# Designing a minibinder against a tail fiber assembly protein

The target is a tail fiber assembly protein from Enterobacteriaceae, and the sequence may cover just one of its domains. The site combines strand residues with an adjoining loop. The binder is a helical protein of 85 residues. Nothing here has been assayed: every structure and every effect on binding is a model's prediction.

Target sequence: MNNAAAVLDQNGIAITAGDITVYNYDAENREYLSATVEYLAYGVGIPAHSCIDAPPEKRPGFAVCRDTDQNIWKYVPDHRGETVYSTENGNAVQITQPGDYPPDTTVKQPATIYDVWDGETWVTDAGRQHAAELEAAGAHPESIPRPSSQPRINSPRKSGNLFAG

Starting binder: MLEELRELMQSEEWRRKIEELAEELGKDPKDVRRYIMAYVHYKLGFIPEEIVERIGRRFAEGAEEAVRRLAEELLRELEEELRRR

Co-folded model of the target and the binder:
């Protein structure tokens, strides 16, 4: 129940004690969490990780987050629930935080486990795919040089690009 | 009395004490300051204990007690300041 309202000076410090509605945001990712009514004693400001200006309406595809530099609400891309793929190994990556896509990921799904990322797209290493198909068919090891044991990853070759898994 | 409290809380000494305790507890100095002022106002009879309890829920168990001890030190210093005036 609101009784008396707090009055703040230009620095956000209460010069009249009382209640005020604040808009709380997460300490780490700064995403809007909740509105609460807080008591301010004379000479103190609002709680940490809160502000007195209400967030804007939520928009599809965005989270509302408190910008550190400008101290305002901003829309931040929200890709939670989307699947992306590591450009290093092709594995699916869960997006659990608001913000831009994680670094070194792509929305493009590799076609095979033998695909290698070339900086723009997945390319299947045909040599590794062929070698894996021969091993699955029970063929004897080829005379192809194999100086070390490595996981096999297929990709089509682009300009002599070679990927060692 | 509230003017003297404000003057103490704005002093370099008390700003430093609050910052040091906040750093020790992993808390924002603003939240430590809010608790201290609420506790002092409660002990002086200006607000009910329920307000202090609400603010205290923002602290872990041992952290709230540490901040309360600092608030009690402030109350003692406030009493001394009032005697000098």
């Amino acid at each position: 129940m609101n009784n008396a309202a707090a009055v703040l000076d230009q620095n956000g410090i209460a010069i009249t004690a009382g209640d005020i509605t604040v808009y709380n945001y997460d300490a780490e990712n700064r995403e809007y969490l909740s509105a609460t009514v807080e008591y301010l004693a004379y000479g103190v400001g609002i709680p940490a990780h809160s502000c007195i200006d209400a967030p804007p309406e939520k928009r599809p595809g965005f989270a509302v987050c408190r910008d550190t530099d400008q101290n305002i609400w901003k829309y931040v891309p929200d890709h939670r629930g989307e699947t992306v793929y590591s450009t290093e190994n092709g594995n699916a990556v869960q997006i659990t935080q608001p913000g831009d896509y994680p670094p070194d990921t792509t929305v493009k799904q590799p076609a095979t486990i033998y695909d290698v990322w070339d900086g723009e797209t997945w390319v299947t290493d045909a040599g590794r795919q062929h070698a894996a198909e021969l091993e699955a068919a029970g063929a004897h090891p080829e005379s192809i040089p194999r100086p070390s044991s490595q996981p096999r990853i297929n990709s089509p070759r682009k300009s002599g690009n070679l990927f060692a898994g | 009395m509230l003017e003297e409290l404000r003057e103490l809380m704005q002093s370099e000494e008390w700003r430093r004490k609050i910052e040091e305790l906040a750093e020790e507890l992993g808390k924002d100095p603003k939240d430590v300051r809010r608790y201290i002022m609420a506790y002092v106002h409660y002990k002086l009879g200006f607000i009910p204990e329920e307000i202090v309890e609400r603010i205290g829920r923002r602290f872990a168990e041992g952290a709230e007690e540490a901040v309360r001890r600092l608030a009690e030190e402030l109350l003692r210093e406030l009493e001394e300041e009032l005697r000098r005036r």

At the start, the binder's helix 3 lies along the target loop from Ala41 to Ala48, while helix 4 meets the target's Glu38 and Tyr39. Each candidate is made from the best design so far, called the template, and compared with it.

## Helices 4 and 5

The first candidate carries Glu61Pro and scores far below the template. The binder's Glu61, in helix 5, has no lasting contact with the target, so contacts do not explain why the complex becomes uncertain. Proline lacks a backbone NH and may distort the helix.

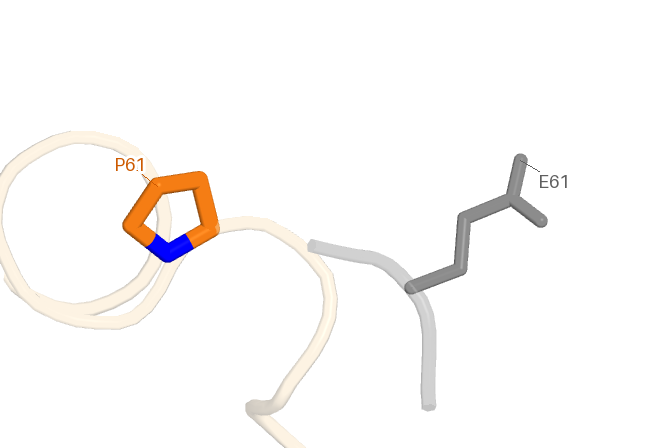
Glu61Pro laid onto the template's pose, with no target residue near enough to draw; close-ups show old side chains in gray, new ones in orange and target residues in blue. Here and below, any dashes link polar atoms that lie close in one sampled model; some don't hold up in repeat predictions, and the text doesn't count them.

Ile51Leu, in helix 4, scores above the template and replaces it. Both side chains rest against the target's Tyr39, a natural partner for a hydrocarbon, and leucine may fit the ring better in this setting. Elsewhere, binder Lys30 gains contact with target Ala48, and binder Arg34 loses a hydrogen bond to the target's Tyr39 backbone.

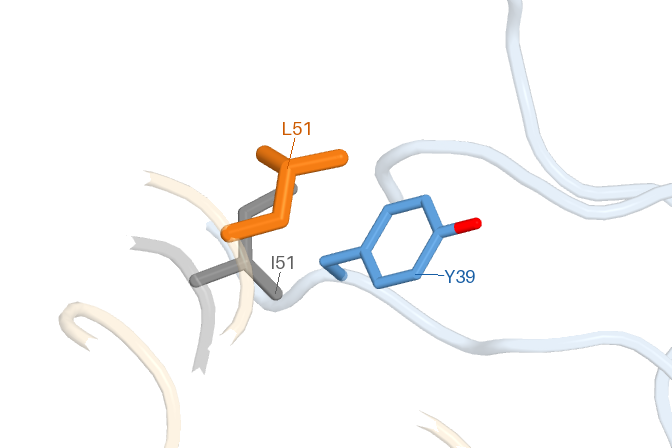
Ile51Leu beside the target's Tyr39.

## Helix 3 along the target loop

Arg33Glu, Arg34Ala and Ala38Arg together are expected to hurt badly. In the template, binder Arg34 forms a salt bridge with target Glu38 and lies against target Val44 and Pro47, while binder Arg33 and Ala38 only graze the loop. The candidate cannot be placed reliably. Losing the salt bridge is a plausible cause, but no mutation is isolated.

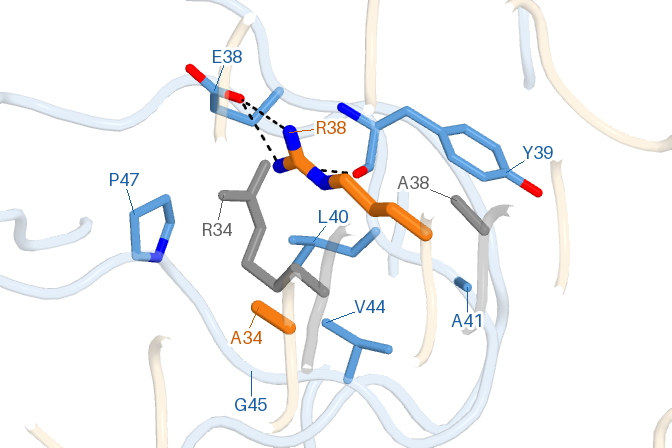
Arg34Ala and Ala38Arg near the target's Glu38, Ala41, Val44 and Pro47.

With Asp31Gln, Arg34Glu and Leu51Tyr, the design falls far below the template. These mutations alter the binder's hydrogen bond to the target's Ala48 backbone, its salt bridge to target Glu38 and its contact with target Tyr39. No dependable complex emerges. Glutamate at binder position 34 could repel the arginine's former partner, though any of the three may contribute.

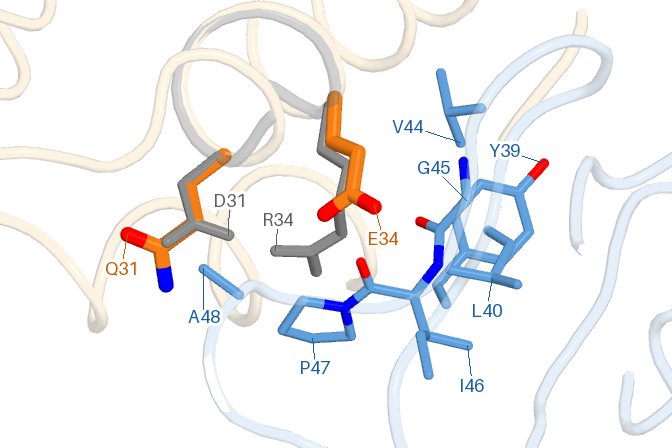
Arg34Glu and Asp31Gln laid onto the template's pose, near the target's Val44, Pro47 and Ala48.

The combination of Arg34Ala, Met37Arg and Ile55Tyr also scores far lower. Besides removing the binder's Arg34, it puts a charge where binder Met37 covers the target's nonpolar Val44, and enlarges a helix 4 residue that just brushes target Tyr39. The binding mode becomes uncertain. Every candidate so far without Arg34 fares badly, but each has other mutations too.

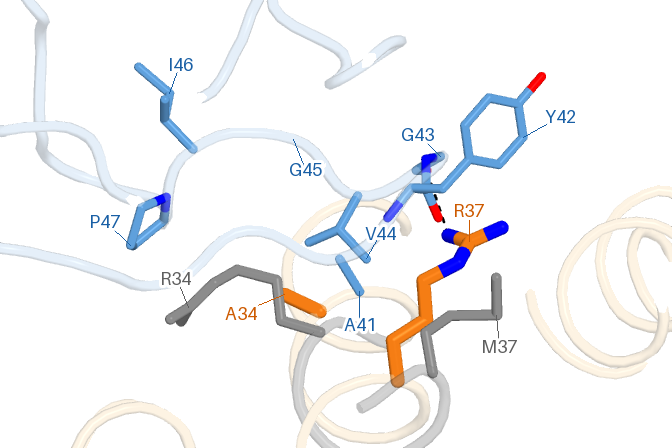
Met37Arg and Arg34Ala along the target loop from Ala41 to Pro47.

Asp31Leu, His41Ile and Leu51Met are expected to hurt greatly as a set. Leucine's side chain cannot make binder Asp31's hydrogen bond to the target's Ala48. Binder His41 has only glancing contact with target Ala41 and Tyr42, and methionine offers target Tyr39 a more flexible partner. With no trustworthy placement, these effects cannot be separated.

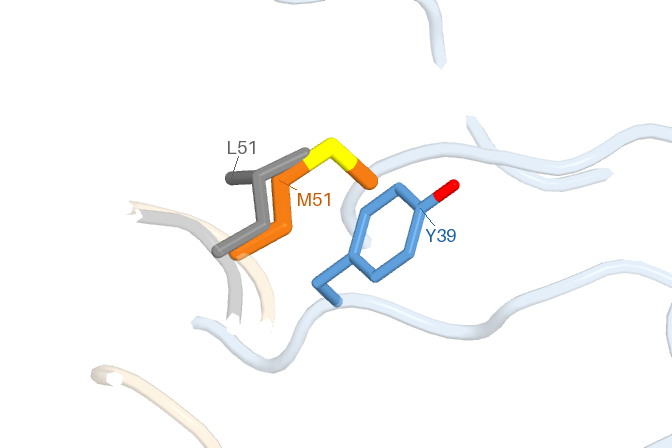
Leu51Met laid onto the template's pose, beside the target's Tyr39.

## Around the target's Glu38

Arg58Lys, in helix 4, scores far below the template. The binder's Arg58 hydrogen-bonds to target Asn24, forms a salt bridge with target Glu38 and leans on target Pro47. Lysine keeps the charge, yet the model can no longer position the binder with confidence. Arginine's longer reach and flat, multi-donor guanidinium group probably let it serve all three partners.

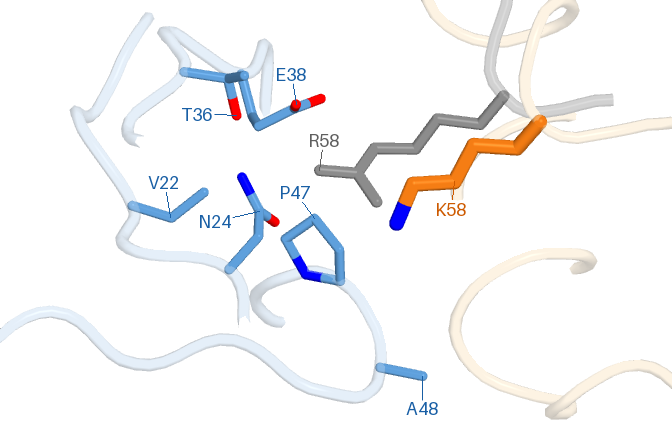
Arg58Lys among the target's Asn24, Glu38 and Pro47.

Next come Met37Ile, Leu51Ile and Arg58Leu, and the expected harm is large. The isoleucines keep nonpolar groups where the binder meets target Val44 and Tyr39, but leucine at binder position 58 can form neither polar contact. The complex is again unresolved. Given the lysine result, losing Arg58 could be enough to account for this.

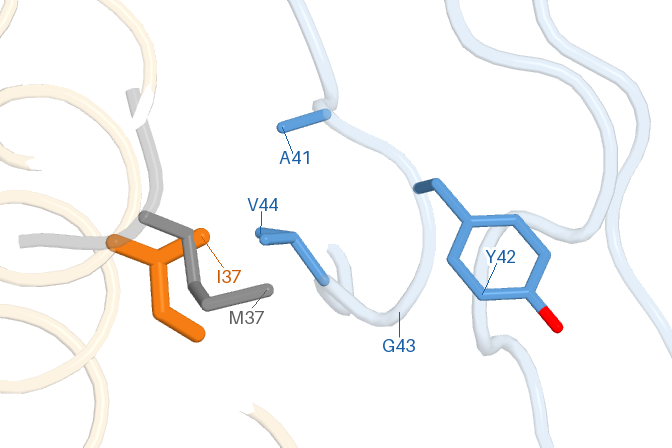
Met37Ile near the target's Ala41, Tyr42, Gly43 and Val44.

## The edges of the site: target Ala48 and Tyr39

Asp28Glu, in the binder loop before helix 3, is expected to help, and it joins the template. Aspartate contacts only the target's Ala48, whereas glutamate, one methylene longer, also reaches target His49. Binder Lys30 and Arg34 gain hydrogen bonds to the target backbone at Ile46 and Tyr39, respectively. The extra reach may settle this edge of the interface.

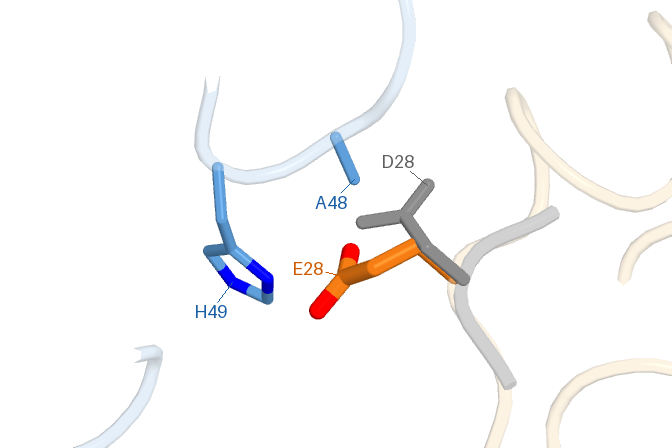
Asp28Glu beside the target's Ala48 and His49.

Leu51Ile, this time alone, scores below the template. Isoleucine still meets the target's Tyr39, but binder Glu28 loses target His49, binder Arg34 loses its bond to the target's Tyr39 backbone, and binder Arg54 loses a salt bridge with target Asp19. Such scattered changes suggest a small shift in how the binder sits.

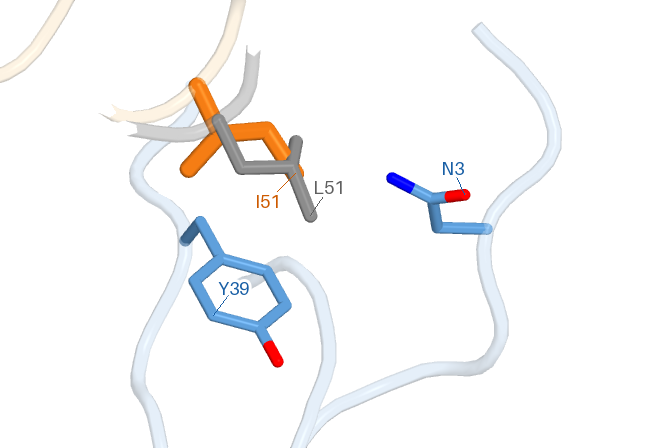
Leu51Ile near the target's Asn3 and Tyr39.

A candidate with Asp31Trp lands far below the template. The binder's Asp31, in helix 3, nestles against the target's Ala48 and hydrogen-bonds to its backbone. Tryptophan is bulky and has no oxygen to accept that bond, and no convincing complex is predicted.

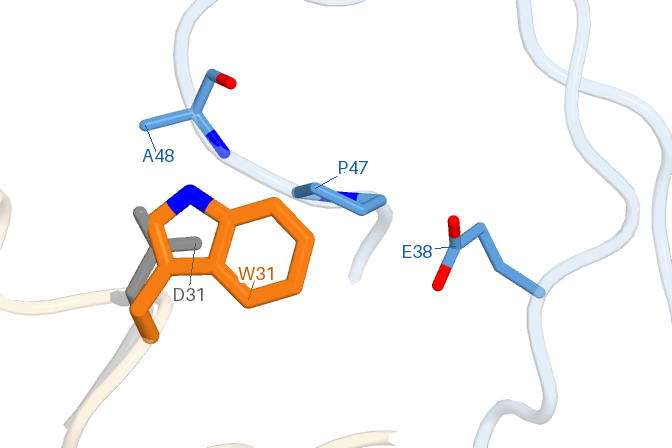
Asp31Trp laid onto the template's pose, near the target's Glu38, Pro47 and Ala48.

Asp31Asn is likewise expected to hurt severely. Asparagine is about the same size and could still accept a hydrogen bond from target Ala48, yet the placement is unreliable. Bulk alone therefore cannot explain this position. All the replacements tried lack the charged carboxylate, which appears to be what matters.

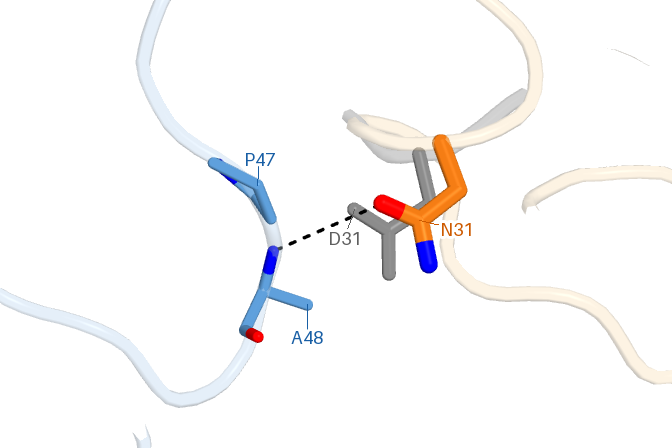
Asp31Asn beside the target's Pro47 and Ala48.

Lys30Arg, in helix 3, scores about level with the template, which stays. Lysine hydrogen-bonds to the target's Ile46 backbone and contacts target Ala48, while arginine only skims that stretch. The hydrogen bond seems dispensable, at least with a positive charge retained.

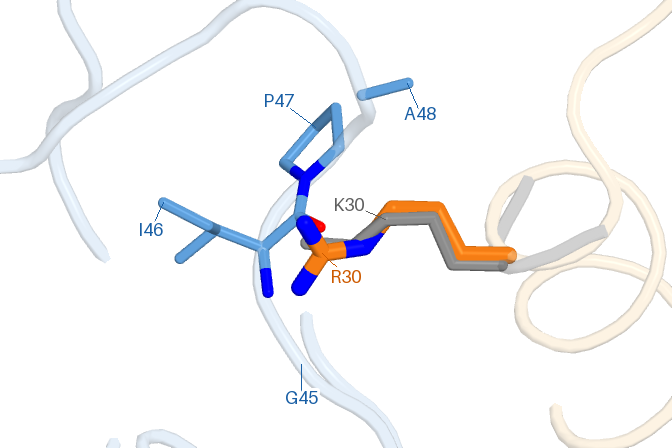
Lys30Arg beside the target loop from Gly45 to Ala48.

## Helix 3 and its neighbors

Ala38Thr, His41Gln and Gly62Glu together score above the template, and all three are carried forward. Where histidine made only light contact, binder Gln41 hydrogen-bonds to the target's Tyr42 backbone. Binder Thr38 grazes target Val44 as well as Ala41. Binder position 62 stays off the target, though replacing glycine may steady helix 5. Binder Met37 gains contact with target Gly43, and binder Arg34 again loses its bond to target Tyr39. Glutamine's hydrogen bond is an appealing explanation, but the credit cannot be divided.

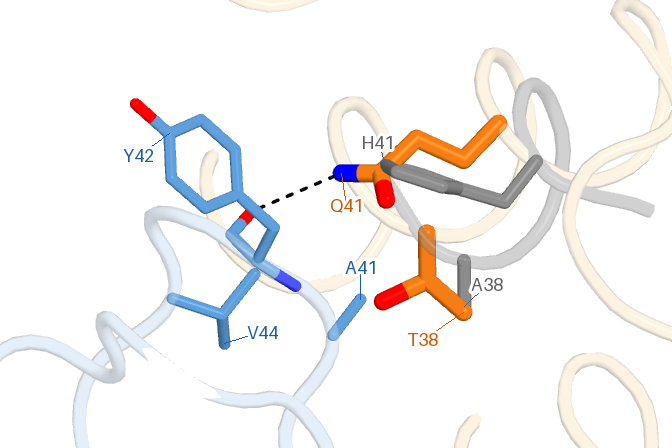
His41Gln and Ala38Thr near the target's Ala41, Tyr42 and Val44.

On this template, Leu51Ile scores about the same, and leucine is kept. Contact with the target's Tyr39 persists. Binder Arg34 trades a backbone hydrogen bond at target Gly45 for one at Tyr39, and binder Ile47 gains target Ala41. The binder's Arg54 loses target Asp19 again, so that loss alone does not explain the earlier drop. Leucine's advantage seems to depend on its surroundings.

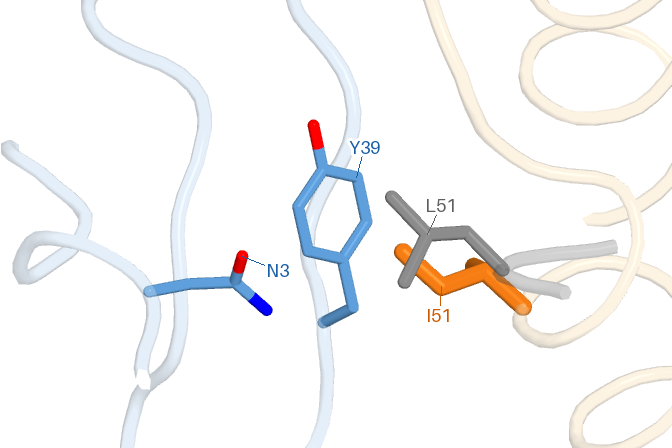
Leu51Ile with the target's Asn3 and Tyr39.

Val40Ile, in helix 3, is expected to make little difference and is not kept. Neither side chain engages the target consistently. Binder Thr38 closes in on target Ala41, and binder Arg34 regains its bond to target Tyr39, a bond that comes and goes without tracking the outcomes.

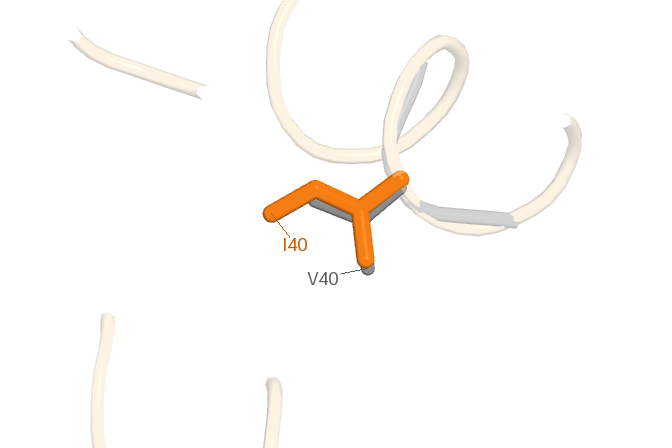
Val40Ile, with no target residue near enough to draw.

Lys30Glu, Thr38Asp and Leu51Met put the candidate far below the template. Glutamate cannot donate binder Lys30's hydrogen bond to target Ile46, aspartate brings charge beside the target's nonpolar Ala41 and Val44, and methionine changes the contact with target Tyr39. The complex cannot be modelled with confidence. The added acids may suit this surface poorly, but none of the mutations is tested alone.

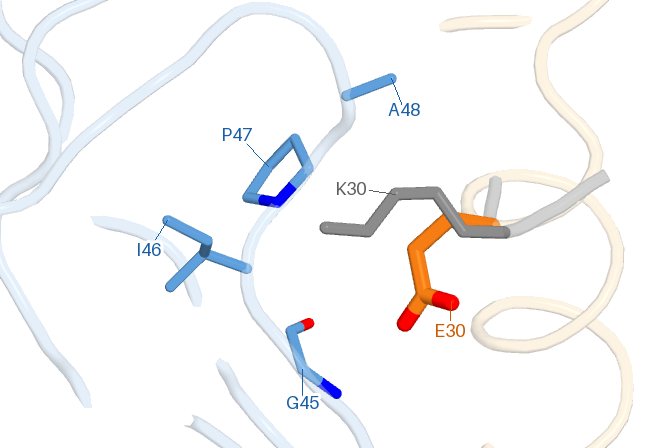
Lys30Glu laid onto the template's pose, beside the target loop from Gly45 to Ala48.

## What the target wants

The best design carries Asp28Glu, Ala38Thr, His41Gln, Ile51Leu and Gly62Glu. It scores far above the start, and its interface is predicted with confidence.

Final binder: MLEELRELMQSEEWRRKIEELAEELGKEPKDVRRYIMTYVQYKLGFIPEELVERIGRRFAEEAEEAVRRLAEELLRELEEELRRR

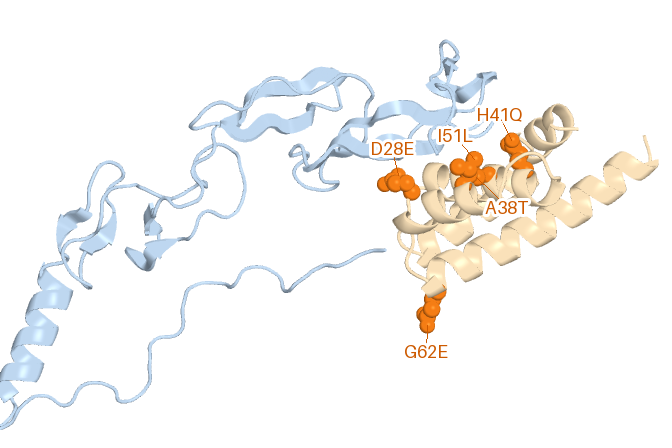
The final complex, with the target in pale blue, the binder in pale orange and side chains that differ from the start as orange spheres.

The predictions most clearly favor two binder residues: Arg58, spanning target Asn24, Glu38 and Pro47, and Asp31, holding the target's Ala48 backbone. Even their closest substitutes fare badly. Binder Arg34, which also pairs with target Glu38 and lies along the loop, looks important too, though it is changed only in combinations.

Along the target loop, the favored binder offers hydrogen bonds to the backbone from Lys30, Arg33, Arg34 and Gln41, with Met37 covering target Val44. Glutamate at binder position 28 extends the interface to target His49, and position 30 tolerates arginine. The target's tyrosines take packing contacts: binder Ile47 and Leu51 meet Tyr39, with leucine at 51 matching or beating isoleucine, and binder Leu2 and Arg6 meet Tyr42.

The predictions argue against replacing binder Asp31 or Arg58 and against proline at binder position 61. Less firmly, they discourage removing Arg34 or adding charges against the target's Ala41 and Val44.